The surface this binder covers is a helix rich in lysines and hydrophobic side chains, together with a neighbouring strand and nearby loops. It belongs to the UPF0102 protein DCS67_01635, from Eubacteriales Family XII. Incertae Sedis.

Target sequence: MGVNKRTVGLFYEKEAVQHLECLGYRLITQNYWTDSGEIDLVLIKDQTLYFVEVKYRSSDAFGSPRQAITYKKKINMKKSAMHYLKANHGDYQSFSISFMGITREANRLKFDFIENIFD

Starting minibinder, 76 residues: DEKEIAEELVEAIKEAIEKAESNEELEDVVIEGLFLLFYYGQRYLSLKELYKLADEIEDFARRRRRRRSSEEEEEQ

Structure prediction before any mutation:
């Protein structure tokens, strides 16, 4: 198998962007790297900035979408989001730290978007 | 009022920065404090206002790091 995890991840990130753009989100940047980790997607909608982690899950995965995010990943998402906010002042009113779970059901992709994972 | 709550949070963060016993602890305190400030504060304050408070916290932390480094050198 010649496809690696990064290439698969980039494919699902692209699918997530297309889905969210259809819902009115606009991509600002992707794969924003910090010393604390990478933010997969940064989007904006209605003056709210969304920091999104994208995860592809097999259809055999069990549990809620929140269970796909480890404790260490949650910490790194906080740190990376704060890094972005400090470095990139913009015309937005609020922010959210979000999760996009993608599963394959038959020949279609199912998107489970959690706008705010810390509520 | 909302500004008073945010100011109390800023002062609590500064106190935790002063009490940090290592640079690793200091960095953790700053990051968690800024997250709490932004995450809860955005319900009451604009992000522009929150950036000003964040700058205040970062300035305070920067000065504390310098004092800690100087203290360590003097102890040698």

Every structure and binding effect here is predicted by computer rather than measured. At the start, the binder's second helix lays Phe35, Phe38 and Tyr39 against the target, with its third helix alongside. Binder residues discussed here are numbered below 60, and target residues above 70. Each step makes substitutions in the baseline, the best design so far.

## Step 1: positions 31 and 38

Q: Is the variant with Ile31 to Val and Phe38 to Leu a stronger binder than the starting baseline?

A: Yes, it is predicted to be stronger, and both substitutions stay. Val31 keeps isoleucine's contact with the target's Lys79. Leu38 holds Phe95 but gives up Met82 and Leu85, while the binder's Leu47 now reaches Phe95. Smaller side chains may let the helix settle better, though neither can be credited alone.

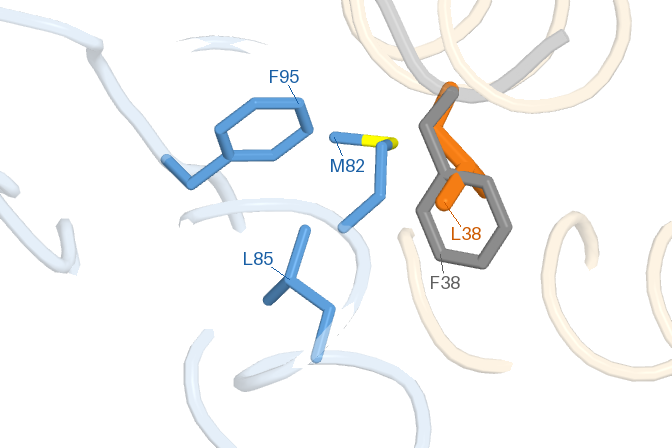
Phe38 to Leu, with the old side chain gray, the new one orange, and target Met82, Leu85 and Phe95 blue. Each close-up shows one of several predicted models, with close polar atoms joined by dashes; only those that persist from model to model count as bonds in the text.

## Step 2: position 35

Q: Good or bad for binding: Phe35 to Trp?

A: Bad, by prediction, so the baseline stands. Phe35 lies among the target's Lys78, Phe95, Ile97 and Phe118. The tryptophan variant cannot be placed reliably, so no new contacts explain the loss.

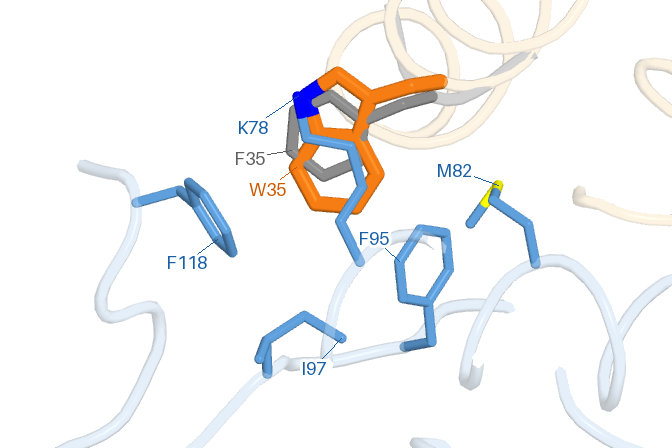
Phe35 to Trp, with target Lys78, Met82, Phe95, Ile97 and Phe118.

## Step 3: positions 22 and 42

Q: Assuming the variant with Ser22 to Thr and Gln42 to Ile were built, would it beat the baseline at binding?

A: It is expected to, and both carry forward. Loop position 22 makes no lasting contact either way. Ile42 trades glutamine's Ser94 contact and hydrogen bond to the Phe95 backbone for packing against the target's Tyr92 and Phe95, whose rings plausibly suit a hydrophobic partner. The binder also shifts, bringing its Asp28, Val31 and Glu32 onto the target's Ile75.

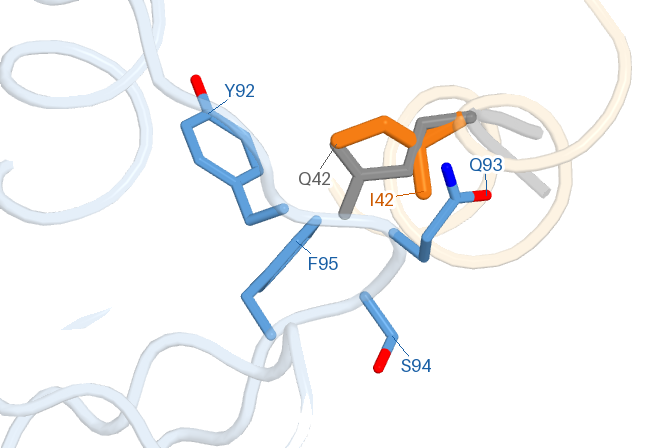
Gln42 to Ile near target Tyr92 and Phe95, with the old binder laid onto the new pose.

## Step 4: position 35

Q: Would Phe35 to Trp, made in this baseline, bind the target more weakly or more strongly?

A: More strongly, the prediction says, and Trp35 stays. It keeps the target's Lys78, Phe95 and Ile97, leaves Phe118, and adds Ala81 and Met82, its broad ring spanning helix and strand. The same substitution loses in step 2, so the intervening shift may have made room for it.

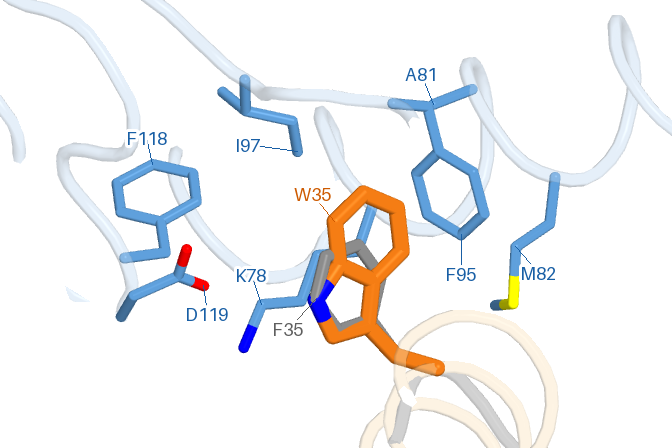
Phe35 to Trp, with target Lys78, Ala81, Met82, Phe95 and Ile97.

## Step 5: positions 24 and 32

Q: Do Glu24 to Leu and Glu32 to Trp give a stronger binder than the baseline?

A: No, a far weaker one is predicted, and both are dropped. Glu24 has no regular partner, but Glu32 rests against the target's Ile75 and forms a salt bridge with Lys78. Losing that charge pair is a plausible cause, though the variant has no dependable pose to inspect.

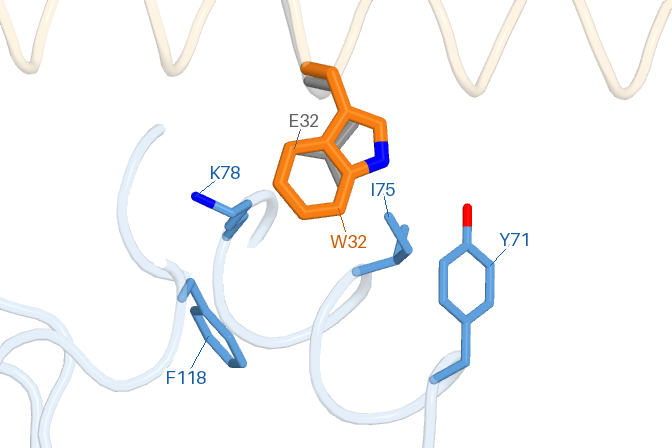
Glu32 to Trp, with target Tyr71, Ile75, Lys78 and Phe118.

## Step 6: positions 24 and 55

Q: Good or bad for binding: Glu24 to Tyr with Asp55 to Gln?

A: Bad, as modelled, and neither is kept. Position 24 still has no settled contact, and position 55, on the third helix, only grazes the target's Lys86 either way. The binder's Asp28 gains a hydrogen bond to Tyr71 while Glu32 slips off Ile75. These changes do not clearly explain the result.

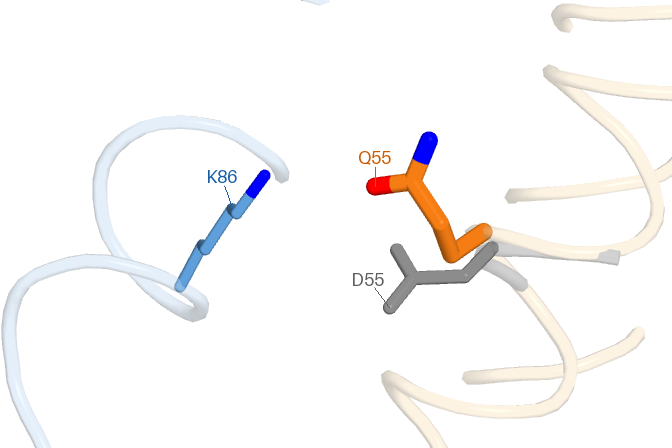
Asp55 to Gln, with target Lys86.

## Step 7: position 24

Q: If the Glu24 to Asp variant were built, would it outdo the baseline?

A: Probably not; they are predicted to be about even, so Glu24 remains. Neither side chain steadily engages the target, and shortening this one while keeping its charge seems to matter little.

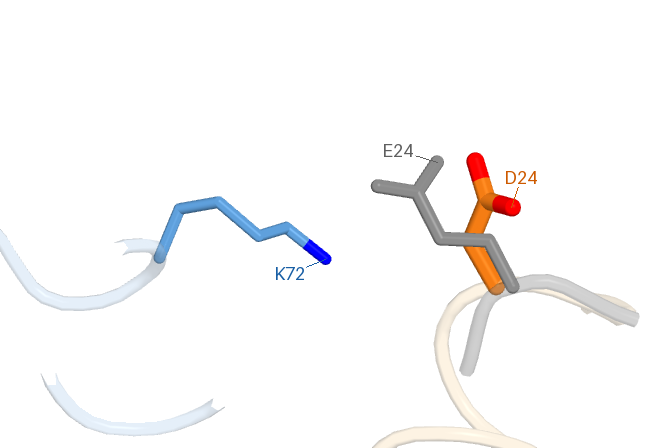
Glu24 to Asp, with target Lys72.

## Step 8: positions 24 and 35

Q: Would Glu24 to Arg with Trp35 to Phe weaken binding or strengthen it?

A: Weaker binding is expected, and the baseline holds. Arg24, like glutamate, finds no steady partner. Phe35 regains the target's Phe118, which the binder's Tyr39 also reaches, but loses Ala81 and Met82. Step 4 points to the smaller ring as the likely cause, although arginine may contribute.

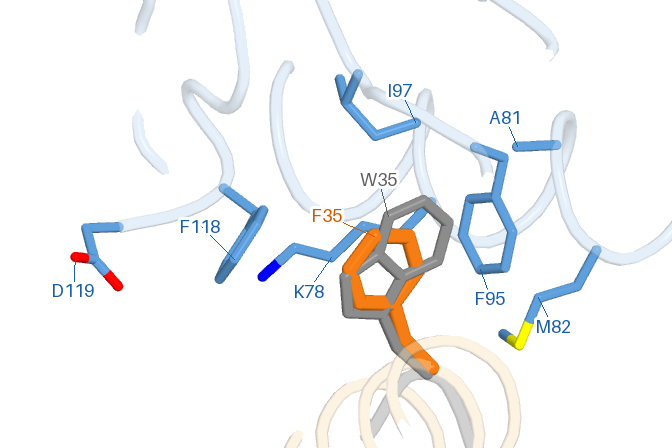
Trp35 to Phe, with target Ala81, Met82, Phe95 and Phe118.

## Step 9: positions 31 and 43

Q: Is the variant with Val31 to Tyr and Arg43 to Tyr a stronger binder than the baseline?

A: No, it is computed to be much weaker and is discarded. Val31 nestles against the target's Ile75 and Lys79, while Arg43, in a loop, only brushes Gln93. A ring at 31 might crowd the target helix, but with paired substitutions and no trustworthy pose, that is a guess.

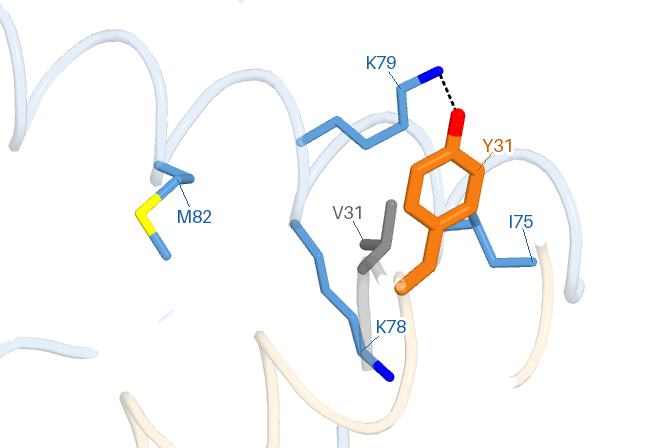
Val31 to Tyr, with target Ile75, Lys78, Lys79 and Met82.

## Step 10: position 34

Q: Good or bad for binding: Leu34 to Lys?

A: Good, by prediction, and Lys34 joins the baseline. Like leucine, it lies against the target's Met82, perhaps using its hydrocarbon stem while its charge stays in water. Elsewhere, the binder's Tyr39 gains a hydrogen bond to Asn116, and Tyr51 moves its hydrogen bond from the backbone of Lys86 to that of Met82.

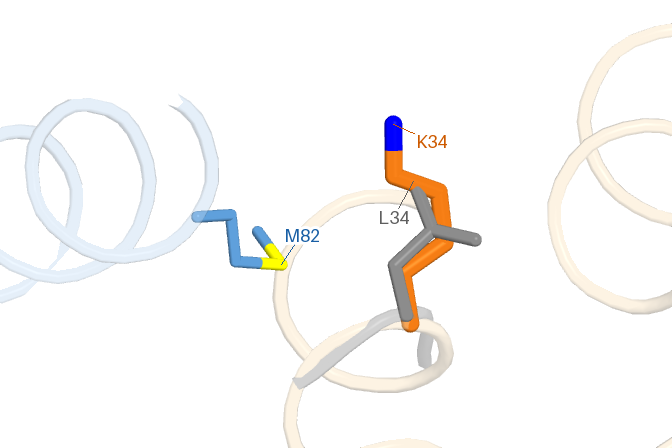
Leu34 to Lys, with target Met82.

## Step 11: positions 34 and 42

Q: Assuming a variant with Lys34 to Leu and Ile42 to Leu were built, would it beat the baseline?

A: Probably not; it falls short in the prediction and is set aside. Leu34 still meets the target's Met82, while Leu42 keeps Phe95 but exchanges Tyr92 for Gln93. The binder's Glu27 loses its salt bridge to Lys79, and Tyr51 its bond to the Met82 backbone. Undoing step 10 may be enough to explain this, leaving Leu42's share uncertain.

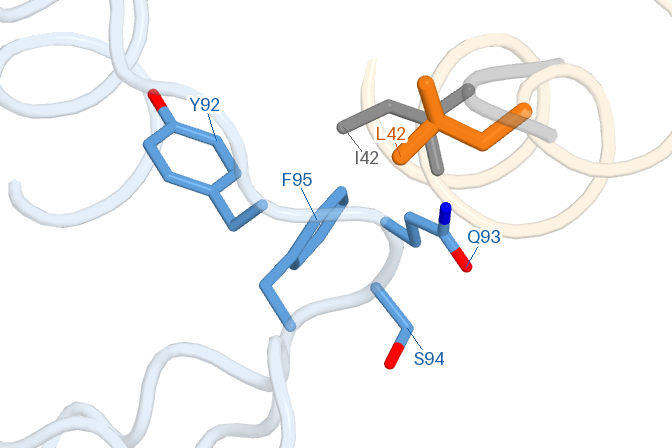
Ile42 to Leu, with target Tyr92, Gln93, Ser94 and Phe95.

## Step 12: position 38

Q: Would the Leu38 to Val variant bind more weakly than the baseline, or more strongly?

A: Far more weakly, as modelled, so Leu38 stays. Leucine touches both Met82 on the target's helix and Phe95 on its strand, whereas valine reaches only Phe95. The binder's Trp35 and Tyr39 pick up Phe118, but Tyr39 loses its bond to Asn116. Valine seems too short here, and it also favors helices less.

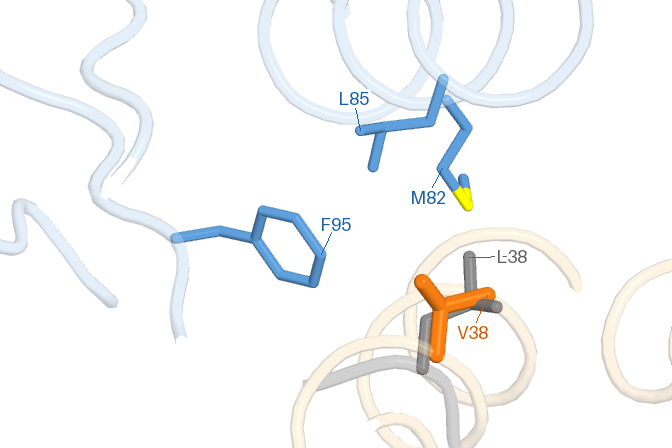
Leu38 to Val, with target Met82, Leu85 and Phe95.

## Step 13: position 42

Q: Is the Ile42 to Val variant a stronger binder than the baseline?

A: No, it is predicted to be weaker, and Ile42 remains. Valine keeps the target's Phe95 but misses Tyr92. The binder's Leu38 and Tyr39 also come off Phe95, and Tyr39 loses its bond to Asn116, suggesting that isoleucine's extra carbon helps seat this stretch of helix.

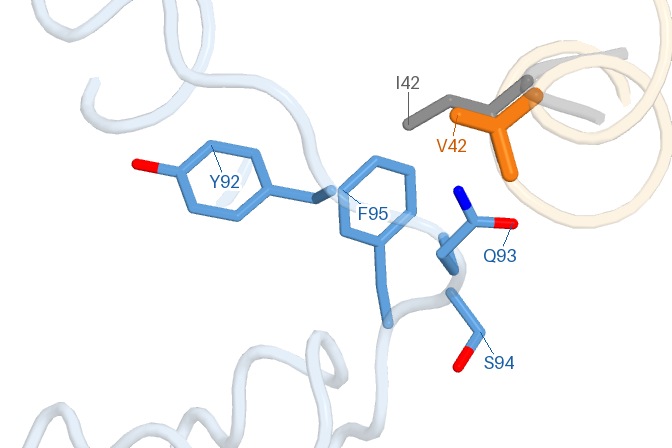
Ile42 to Val, with target Tyr92, Gln93, Ser94 and Phe95.

## Step 14: positions 32 and 42

Q: Good or bad for binding: Glu32 to Asp with Ile42 to Arg?

A: Very bad, by prediction, and both are rejected. Asp32 keeps the salt bridge to the target's Lys78 and hydrogen-bonds to Tyr71, but loses glutamate's packing against Ile75 and Lys78. Arg42 retains Phe95 and swaps packing against Tyr92 for a bond to its backbone, while the binder's Leu38 leaves Phe95. The new polar contacts apparently cannot repay the lost packing.

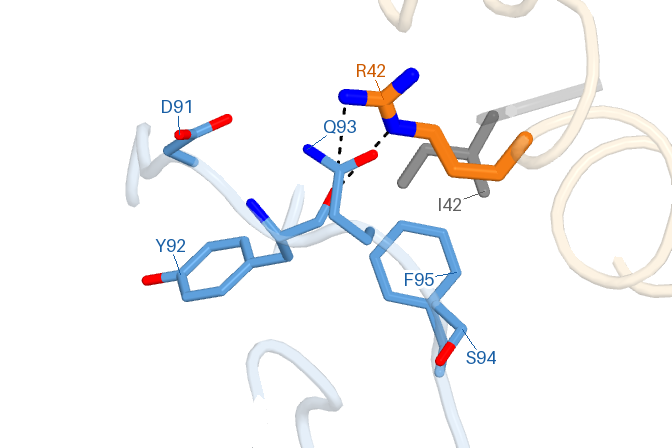
Ile42 to Arg, with target Asp91, Tyr92 and Phe95.

## Step 15: position 28

Q: If the Asp28 to Gly variant were built, would it beat the baseline?

A: Most likely, says the prediction, and Gly28 is adopted. Aspartate leans on the target's Tyr71, whereas glycine only skims Tyr71 and Ile75. Salt bridges appear from the binder's Glu32 to Lys74 and from Asp55 to Lys86, though Tyr39 loses its bond to Asn116. Glycine usually destabilizes a helix, but the freed space may help these charges pair.

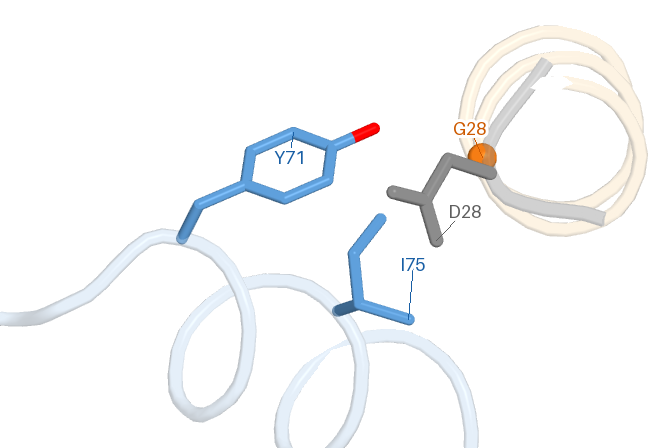
Asp28 to Gly, with target Tyr71 and Ile75.

## Step 16: positions 42 and 43

Q: Would Ile42 to Met with Arg43 to Phe make binding weaker or stronger?

A: Far weaker, as computed, and neither is kept. In the baseline, Ile42 sits against the target's Tyr92 and Phe95, and Arg43 lightly meets Gln93 and Ser94. The variant's placement is too uncertain for contacts to explain the drop.

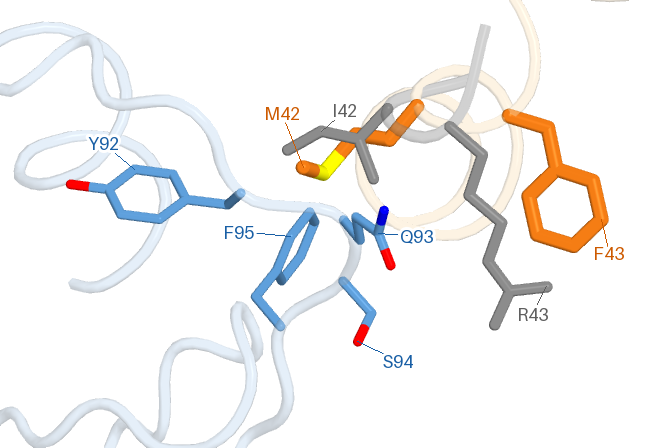
Ile42 to Met and Arg43 to Phe near target Tyr92 through Phe95, with the variant laid onto the earlier design's pose.

## Step 17: positions 42 and 48

Q: Do Ile42 to Phe and Lys48 to Arg make a stronger binder than the baseline?

A: No, a weaker one is expected, so both are dropped. Phe42 keeps the target's Tyr92 and Phe95 and adds Gln93, but the binder's Leu47 loses Tyr92. Arg48 gives up lysine's faint contact with His89. The ring may displace Leu47, though the substitutions' effects cannot be separated.

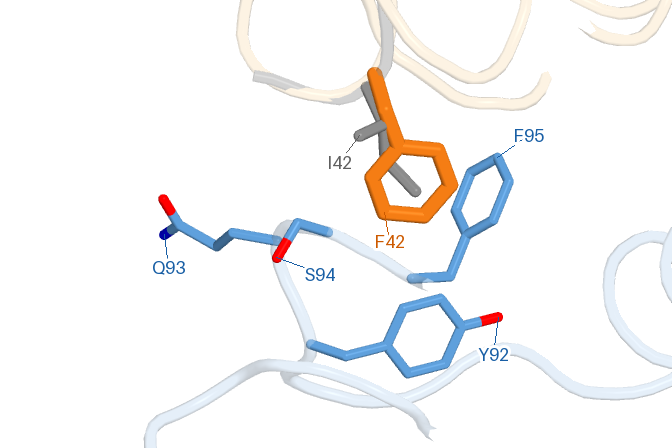
Ile42 to Phe, with target Tyr92, Gln93, Ser94 and Phe95.

## Step 18: positions 39 and 47

Q: Good or bad for binding: Tyr39 to Lys with Leu47 to Arg?

A: Good, as predicted, and both are kept. Lys39 still lies against the target's Phe95, adds a bond to its backbone, and replaces tyrosine's hydrogen bond to Asp119 with a salt bridge. Arg47 leaves Leu85 and His89 but stays against Tyr92, hydrogen-bonding to its side chain and to the Gly90 and Tyr92 backbone. The binder's Trp35 also bonds to Asp119, and Glu27 pairs with Lys72. Long, positive side chains plausibly suit these sites, where rings lie beside oxygen atoms, but the gain belongs to the pair.

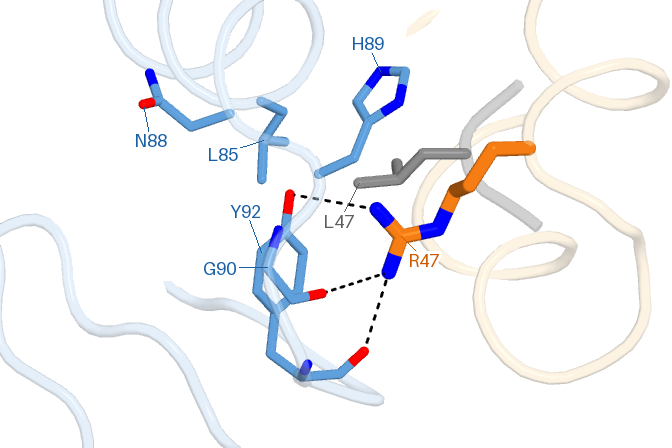
Leu47 to Arg, with target Leu85, His89, Gly90 and Tyr92.

## What the target wants

The best design comes from step 18. It is predicted to bind far better than the start, with a confidently modelled interface, and carries the new residues Thr22, Gly28, Val31, Lys34, Trp35, Leu38, Lys39, Ile42 and Arg47.

Final sequence: DEKEIAEELVEAIKEAIEKAETNEELEGVVVEGKWLLLKYGIRYLSRKELYKLADEIEDFARRRRRRRSSEEEEEQ

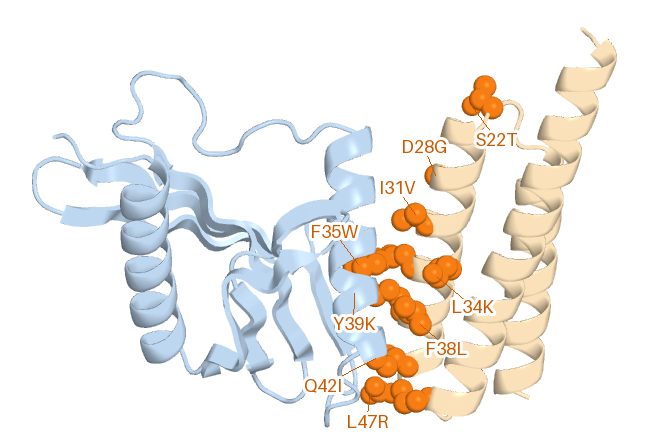
The final complex, with the target pale blue, the binder pale orange and side chains that differ from the start as orange spheres.

The predictions favor a closely sized hydrophobic stripe on the binder's second helix: compact Val31 against the target's Ile75 and Lys79, Trp35 and Leu38 spanning Met82 and Phe95, and Ile42 against Tyr92 and Phe95. Tryptophan helps only after the step that brings Thr22 and Ile42, so a substitution can deserve another try when the pose changes.

Around that stripe, they favor Glu27 and Glu32 facing the target's lysines, a minimal residue at 28, and long, positive side chains: Lys34 on Met82, Lys39 toward Asp119, and Arg47 at the Gly90 to Tyr92 loop. They disfavor shortening 38 or 42 to valine. Variants with large rings at 31, 32 or 43, or with other replacements for Ile42, also fare worse, although each of those carries a second substitution that may share the blame.